The target was a barstar (barnase inhibitor) domain-containing protein from Actinomycetes, with the sequence: MPTPDALPRWLDLRDGPAPAGDRTVGGQACRTRAGLFAEFARALAFPAHFGANWDAFADCLRDAVQADPVLTVAHAEDLLVAEPHHLPVLLDIVSVLAQTTAPVTLILHAVPPSTQLVARLHAALPR

The starting binder was a nanobody of 118 residues: QVQLVESGGGMVQPGGSLRLSCAASGFTFRFAWMSWVRRAPGKGPEWVSTIGAWGGSTNYADSVKGRFTISRDNAKNTLYLQMNSLKPEDTALYYCAARDFITREDHWGQGTQVTVSS

This is the structural model for those sequences.
Amino acid sequence: MPTPDALPRWLDLRDGPAPAGDRTVGGQACRTRAGLFAEFARALAFPAHFGANWDAFADCLRDAVQADPVLTVAHAEDLLVAEPHHLPVLLDIVSVLAQTTAPVTLILHAVPPSTQLVARLHAALPR
Amino acid sequence: QVQLVESGGGMVQPGGSLRLSCAASGFTFRFAWMSWVRRAPGKGPEWVSTIGAWGGSTNYADSVKGRFTISRDNAKNTLYLQMNSLKPEDTALYYCAARDFITREDHWGQGTQVTVSS
């Protein structure tokens, strides 16, 4: 029986470590909004003039996923844990990018148990 | 059917305040960049202010900075413009405009009249 609150198709939660790679976003660097902006900018090579706000982030993310629509986050249990009210904003941006003709997939690698992360994701998902 | 309906215009004395609203329907409001544009008598359109979809980016024309505040309420699908310290040169027809984040298509309202006079 599937859970009644299955995650959307663009959001894939996996237990254990992420594959090594320069393009992998380190969730431990993303505990705050400011850290998340810096780490996504590093991993996805955002332009140097990137303004550190959510609208600028959305623009840069839209451009970055054109060539490779897979976003991978290591240690996703740490995503925005210091500023959890920002998680809905992040997921909303990814959700709109997932509605394009080149659908984005967000892959979250988490250290088990991931029960708290799942609860945070369900509470933050746009509906 | 996309609709943008402005309201809140009227006559006001110099130094007064007005709050404009723009009710949106027929598209996904929370994904749109929203703007106010005005047209004074005998002049072409003048951009006033823009607010991004996720609240992190607000921009104003130099002529209104410090006096006007753009805001939005995504739960109500409504855009606002708080106009303080109004001057006769702010007299214009004020339009609400929306730009889709993905397609970049523009939509326009019909406008609401603001008249600032003694």

The site was largely helical. Target D55, D59 and D63 formed an acidic stretch that also held W54, A58 and the basic R62, with N53 in the adjoining loop. Target V89, I93, V96 and L97 offered a hydrophobic surface beside D92, and R33 and H86 completed the site. The nanobody initially engaged this region with all three complementarity-determining regions (CDRs), and its CDR2 backbone was hydrogen-bonded to target D55.

Residues are numbered sequentially along each chain, not by an antibody scheme. All structures and binding effects described here were computed rather than measured. Each round mutated the working design, meaning the best variant up to that point, and was compared with it.

## Round 1: F31Y

Binder F31, in CDR1, rested against target V96 and was changed to tyrosine. Evaluation of F31Y suggested far poorer binding, and the mutation was dropped. The variant could not be placed reliably on the target, so no contacts explained why an added hydroxyl was so costly.

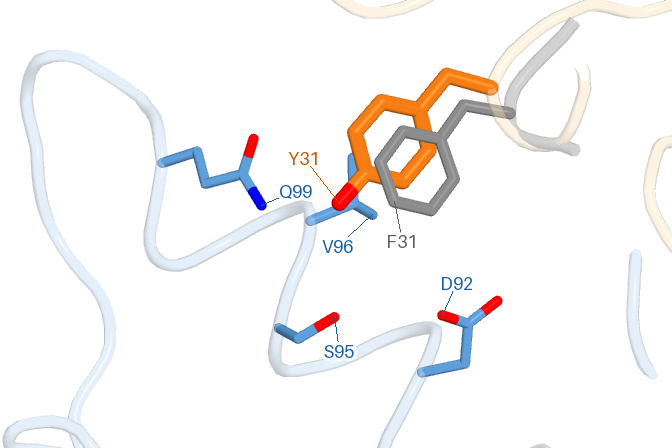
F31Y is overlaid on the earlier pose near target D92, S95, V96 and Q99, with the old side chain gray, the new one orange and target residues blue. Dashes in these pictures mark polar contacts in a single prediction; the text follows the consensus of the predictions, so the two can differ.

## Round 2: F101R

Binder F101, in CDR3, packed against target A58, R62, V96 and L97 and made a backbone hydrogen bond to R62. Its replacement by arginine left the predicted stability of the complex about the same, and phenylalanine was retained.

The arginine kept the backbone bond and formed salt bridges with target D55 and D59, while binder F31 reached target A58 and L97. These gains may have offset the lost ring and the placement of a positive charge near target R62.

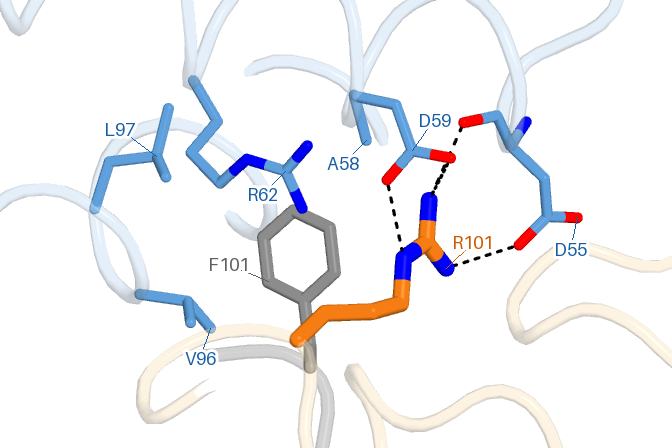
F101R is shown with target D55, A58, D59, R62, V96 and L97.

## Round 3: I102N and R104E

In CDR3, binder I102 touched target V96 and T100, and binder R104 lay near the like charge of target R62. The predicted consequence of I102N with R104E was greatly weakened binding, and neither was kept. No dependable binding geometry emerged. Making a hydrophobic contact polar and bringing an acid toward an acidic surface were both plausible costs, but they could not be separated.

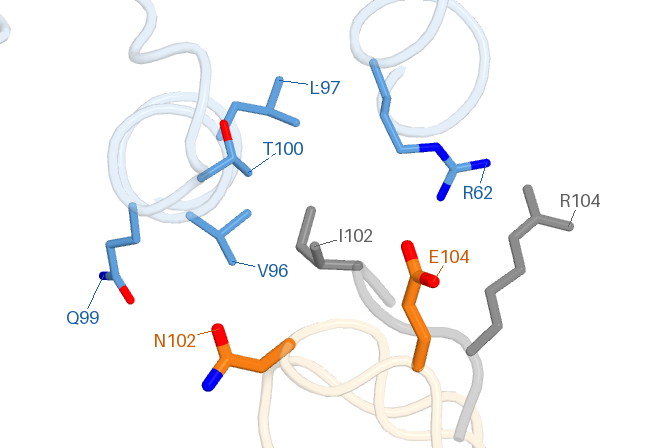
I102N and R104E are superimposed on the earlier pose beside target R62, V96, L97, Q99 and T100.

## Round 4: G55D

Binder G55, in CDR2, made a backbone hydrogen bond to target D55. When placed in the working design, G55D shifted predicted binding favorably, and it was carried forward.

The new aspartate packed against target W54, although it sat near the like charge of target D55. Elsewhere, binder R104 gained packing against target R62 and a salt bridge to target D63, while binder S57 lost its hold on target D55. The added contacts presumably outweighed both that loss and the repulsion.

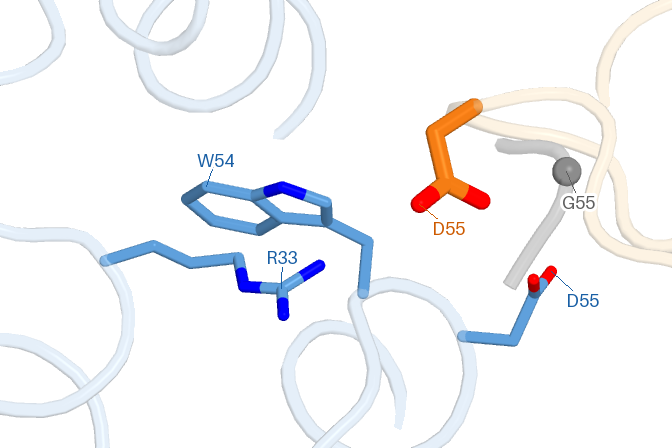
Binder mutation G55D is shown with target R33, W54 and D55.

## Round 5: W33V

Binder W33, in CDR1, now only grazed target D55. Under W33V, predicted affinity rose sharply, and valine entered the working design.

The smaller side chain packed against target D55, while binder F101 lost contact with target V96. Such modest changes did not account for so large a gain. One possibility was that the bulky indole had hindered the seating of the neighboring loops.

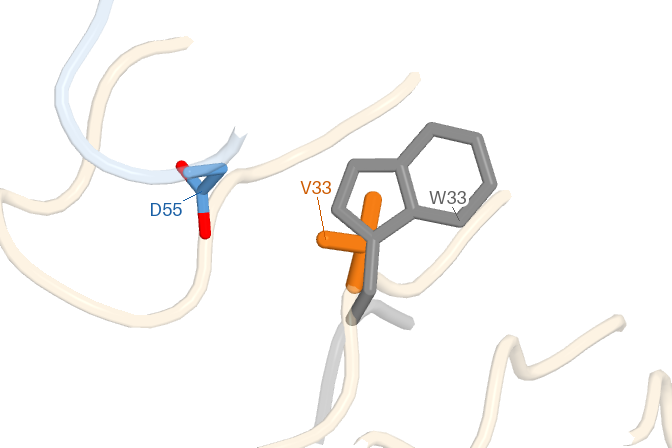
W33V is shown beside target D55.

## Round 6: F101M

Methionine replaced binder F101, which lay against target A58, R62 and L97 and bonded to R62 through its backbone. Modelling of F101M suggested poorer binding, so the working design stood.

The methionine touched target D59 but kept none of those contacts, and binder I102 parted from target T100. A flexible, uncharged chain probably filled this space less well than the ring, without the salt bridges that had been available to arginine.

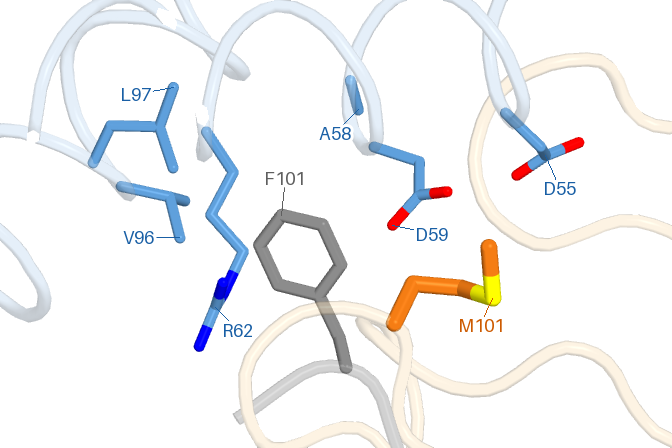
F101M is shown among target D55, A58, D59, R62, V96 and L97.

## Round 7: G52H and R104Y

Binder G52, in CDR2, scarcely reached target D55, whereas binder R104 packed against target R62, formed a salt bridge with D63 and hydrogen-bonded to Q66. The computed outcome of G52H with R104Y was a severely destabilized complex, and both were discarded. The prediction gave no trustworthy arrangement of the two proteins. Removal of the salt bridge may have contributed, but neither mutation was tested alone.

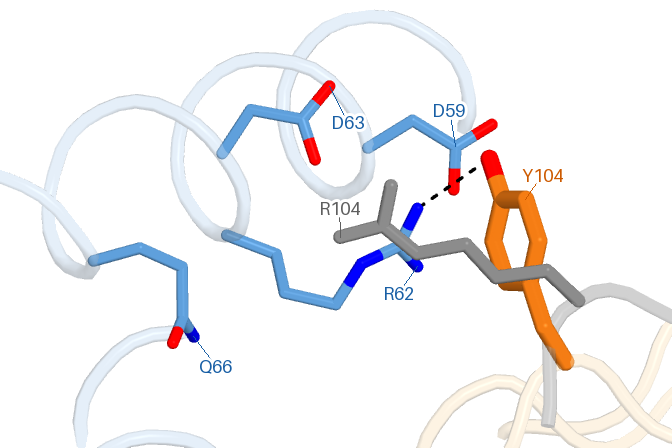
R104Y is shown with target D59, R62, D63 and Q66.

## Round 8: F101Q

Binder F101, still in contact with target A58, R62 and L97, was changed to glutamine. The expected consequence was much weaker binding, and phenylalanine stayed.

At this position only the backbone bond to target R62 survived. Binder V33 and A53 also lost their contacts with target D55, which suggested that a neutral amide, supplying neither hydrophobic packing nor a salt bridge, had unsettled the wider interface.

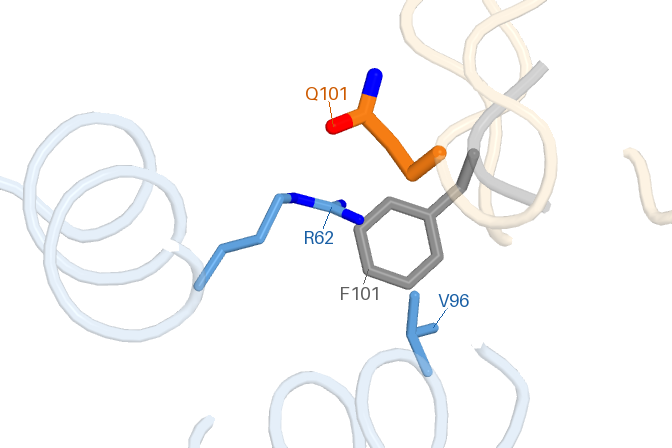
F101Q is shown near target R62 and V96, with the old binder overlaid on the new pose.

## Round 9: W54Y

Binder W54, in CDR2, spanned target W54, D55, A58, D92, I93 and V96. Introduced into the working design, W54Y caused a large unfavorable shift in predicted binding and was not adopted.

Tyrosine kept much of the packing, adding target V89 and a backbone bond to target D55, but it no longer reached target D92 or V96. The larger indole was probably better able to bridge the acidic and hydrophobic parts of the site.

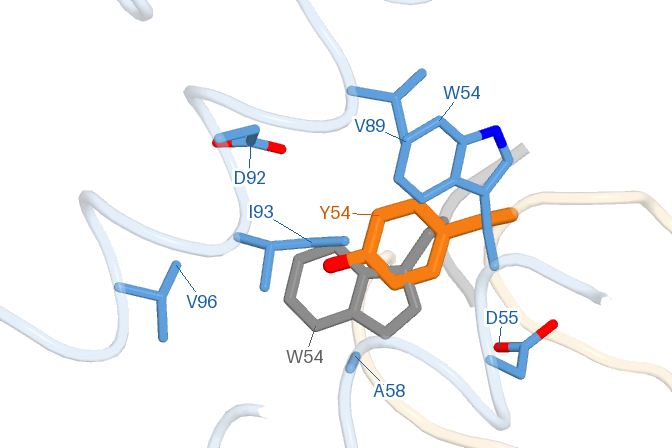
Binder mutation W54Y is shown with target W54, D55, A58, V89, D92, I93 and V96.

## Round 10: V33T and G52F

Binder V33 packed against target D55, which binder G52 touched only lightly. Under V33T and G52F together, modelled affinity went up, and both were carried forward.

The threonine hydrogen-bonded to target D55, and the phenylalanine covered target N53 and D55. Binder W54 gained a backbone bond to target D55, binder R104 gained a salt bridge and a hydrogen bond with target D59, and the close approach between the two chains' D55 charges disappeared. A hydroxyl suits a carboxylate partner, and a ring can fill space that glycine leaves empty, so either mutation could have contributed.

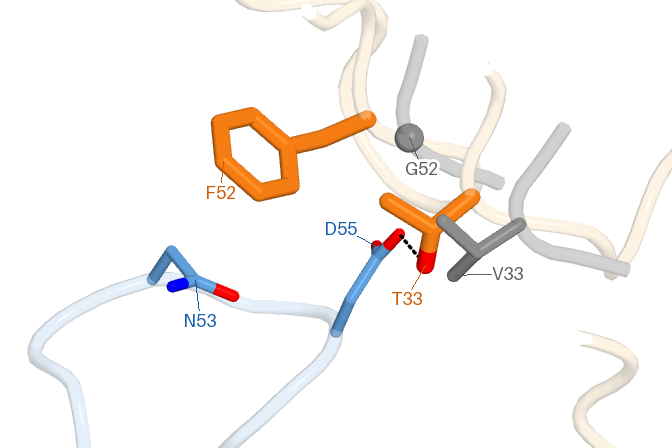
G52F and V33T are shown with target N53 and D55.

## Round 11: F52L

Leucine was substituted for binder F52, which lay over target N53 and D55. Assessment of F52L suggested poorer binding, and the ring was retained.

Leucine touched the same target residues, but binder R104 lost its bonds to target D59. A branched side chain may have supported the pose less well than a flat ring, although the local contacts did not show how.

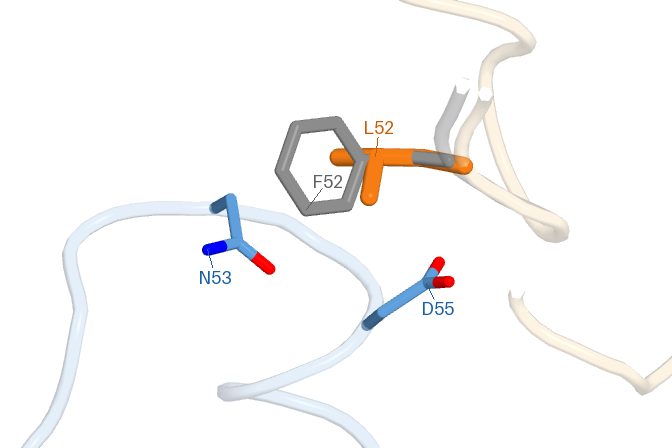
F52L is shown against target N53 and D55.

## Round 12: D55F

Binder D55, which contacted target W54 and V89, was mutated to phenylalanine. The predicted outcome was a strongly destabilized complex, so aspartate remained.

The ring kept contact with target W54 but exchanged V89 for target H85 and H86, and binder R104 again disengaged from target D59. Accommodating a bulky group here may have displaced the binder from its better seating.

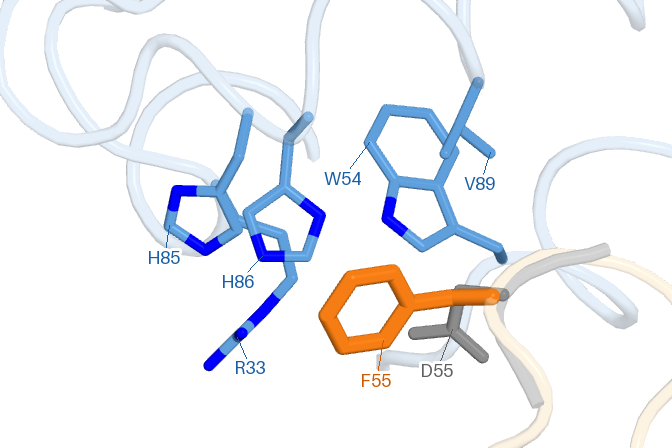
Binder mutation D55F is shown with target R33, W54, H85, H86 and V89.

## Round 13: D55F and R104H

Binder D55 touched target W54 and V89, while binder R104 formed salt bridges with target D59 and D63 and leaned on R62. Combining D55F with R104H greatly weakened predicted binding, and the pair was set aside.

Phenylalanine again met target W54, H85 and H86. Histidine packed against and hydrogen-bonded to target R62 but formed no salt bridges, and binder F52 lost target N53. Since D55F alone had been heavily penalized, the result showed only that histidine did not rescue it.

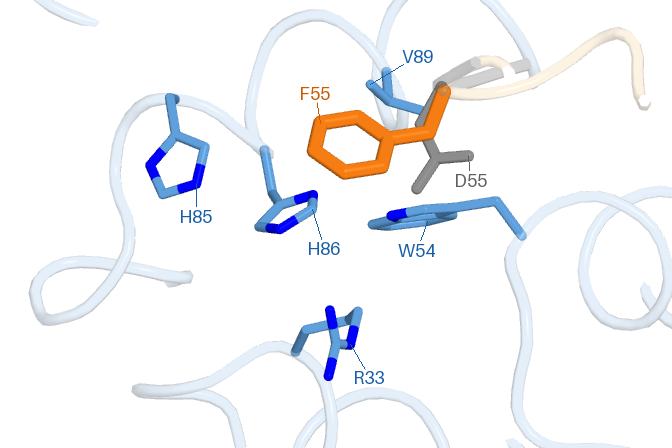
Binder mutation D55F in the double mutant is shown near target R33, W54, H85, H86 and V89.

## Round 14: F31R and F101L

Binder F31 rested on target V96, and binder F101 on target A58, D59, R62 and L97. Placed together in the working design, F31R and F101L left predicted binding roughly where it was, and neither was carried forward.

The arginine formed a salt bridge with target D92. Leucine packed against target D55 and kept the backbone bond to target R62, to which the backbone of binder I102 now also bonded. New polar contacts may have balanced the lost aromatic packing, though the individual effects were unresolved.

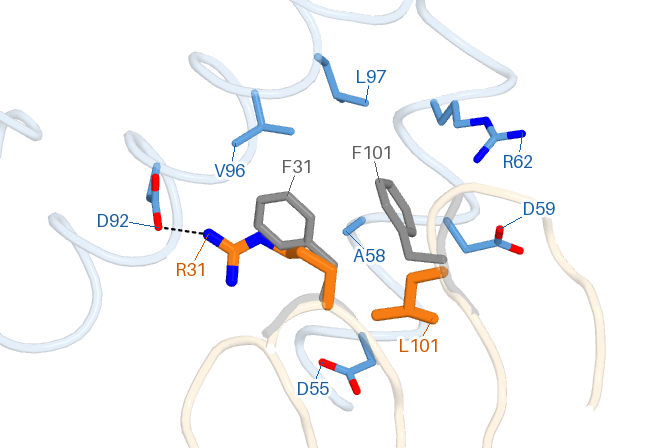
F101L and F31R are shown with target D55, A58, D59, R62, D92, V96 and L97.

## Round 15: F52T

Binder F52, packed against target N53 and D55, was replaced by threonine. Under F52T, computed affinity fell, and the working design was unchanged.

Threonine reached target D55 but not N53, and the bonds between binder R104 and target D59 were lost. Taken with the leucine result, this pointed to a preference for the broad face of phenylalanine.

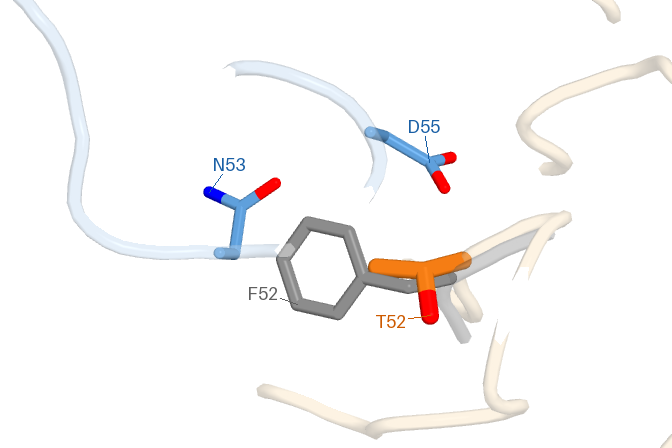
F52T is shown beside target N53 and D55.

## Round 16: A53N

Binder A53, in CDR2, hydrogen-bonded through its backbone to target D55. The calculation for A53N suggested poorer binding, and alanine was kept.

Asparagine preserved that bond but added no contact, while binder R104 lost its interactions with target D59. The larger side chain may have perturbed the fit of the loop without offering anything in return.

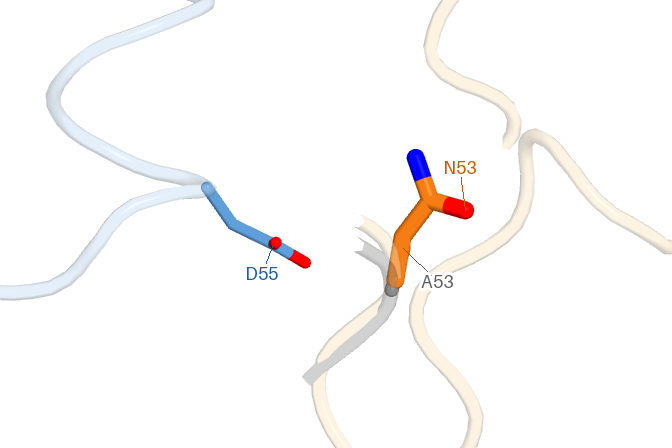
A53N is shown with target D55.

## Round 17: D55Y

Tyrosine replaced binder D55, which sat against target W54 and V89. The modelled outcome was a far less stable complex, and the mutation was rejected.

Like phenylalanine, tyrosine packed against target W54, H85 and H86. Despite some gains elsewhere, binder F52 lost target N53, binder W54 lost target V96, and binder R104 lost its hydrogen bond to the backbone of target D59. The similar behavior of the two rings implicated bulk, loss of the negative charge, or both.

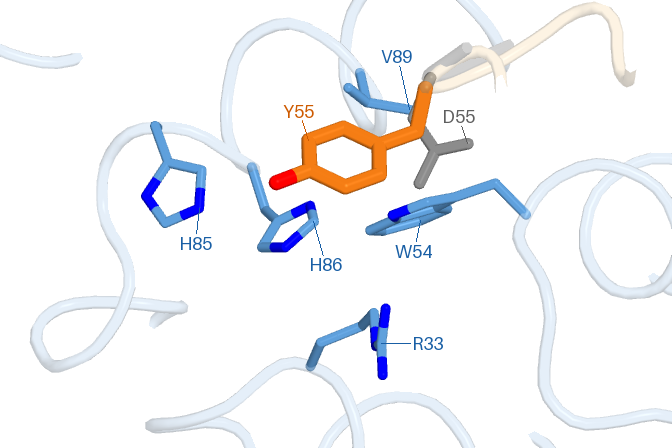
Binder mutation D55Y is shown among target R33, W54, H85, H86 and V89.

## The resulting design and the preferences of the site

The best design overall was that of round 10: QVQLVESGGGMVQPGGSLRLSCAASGFTFRFATMSWVRRAPGKGPEWVSTIFAWDGSTNYADSVKGRFTISRDNAKNTLYLQMNSLKPEDTALYYCAARDFITREDHWGQGTQVTVSS

It differed from the start by W33T (by way of valine), G52F and G55D. It was predicted to bind far better than the starting nanobody, and its interface was modelled with confidence.

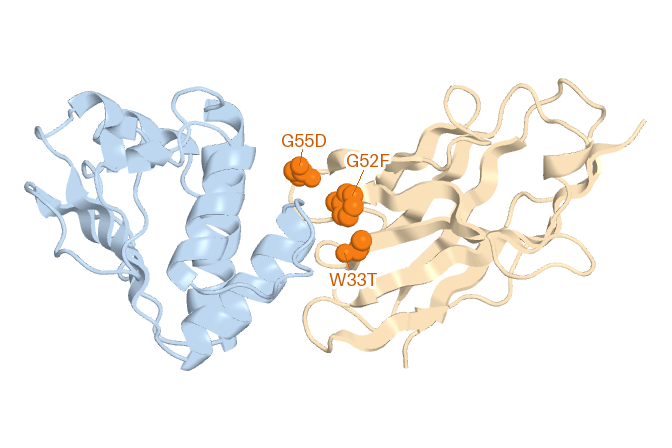
The whole final complex is shown with the target pale blue, the binder pale orange and the side chains that differ from the start as orange spheres.

The predictions favored a binder that surrounded target D55 while reaching the hydrophobic surface nearby. On the binder, this meant a compact residue at 33, with threonine offering a hydrogen bond, phenylalanine at 52, alanine at 53 and tryptophan at 54 to span the site. Aspartate was the best residue tried at binder position 55. In CDR3, F101 supplied packing and R104 paired with target D59 and D63, although R104 was never mutated alone. Binder F31 covered target V96. Alternatives at 31 and 101 broke even only in variants that gained salt bridges, namely F101R and F31R with F101L.

The predictions disfavored tyrosine at binder positions 31 and 54, tryptophan at 33, leucine or threonine at 52, asparagine at 53, phenylalanine or tyrosine at 55, and methionine or glutamine at 101. Several disfavored CDR2 variants also loosened binder R104 from target D59, so the preferred side chains appeared to be those that fitted locally while leaving CDR3 engaged with the acidic stretch.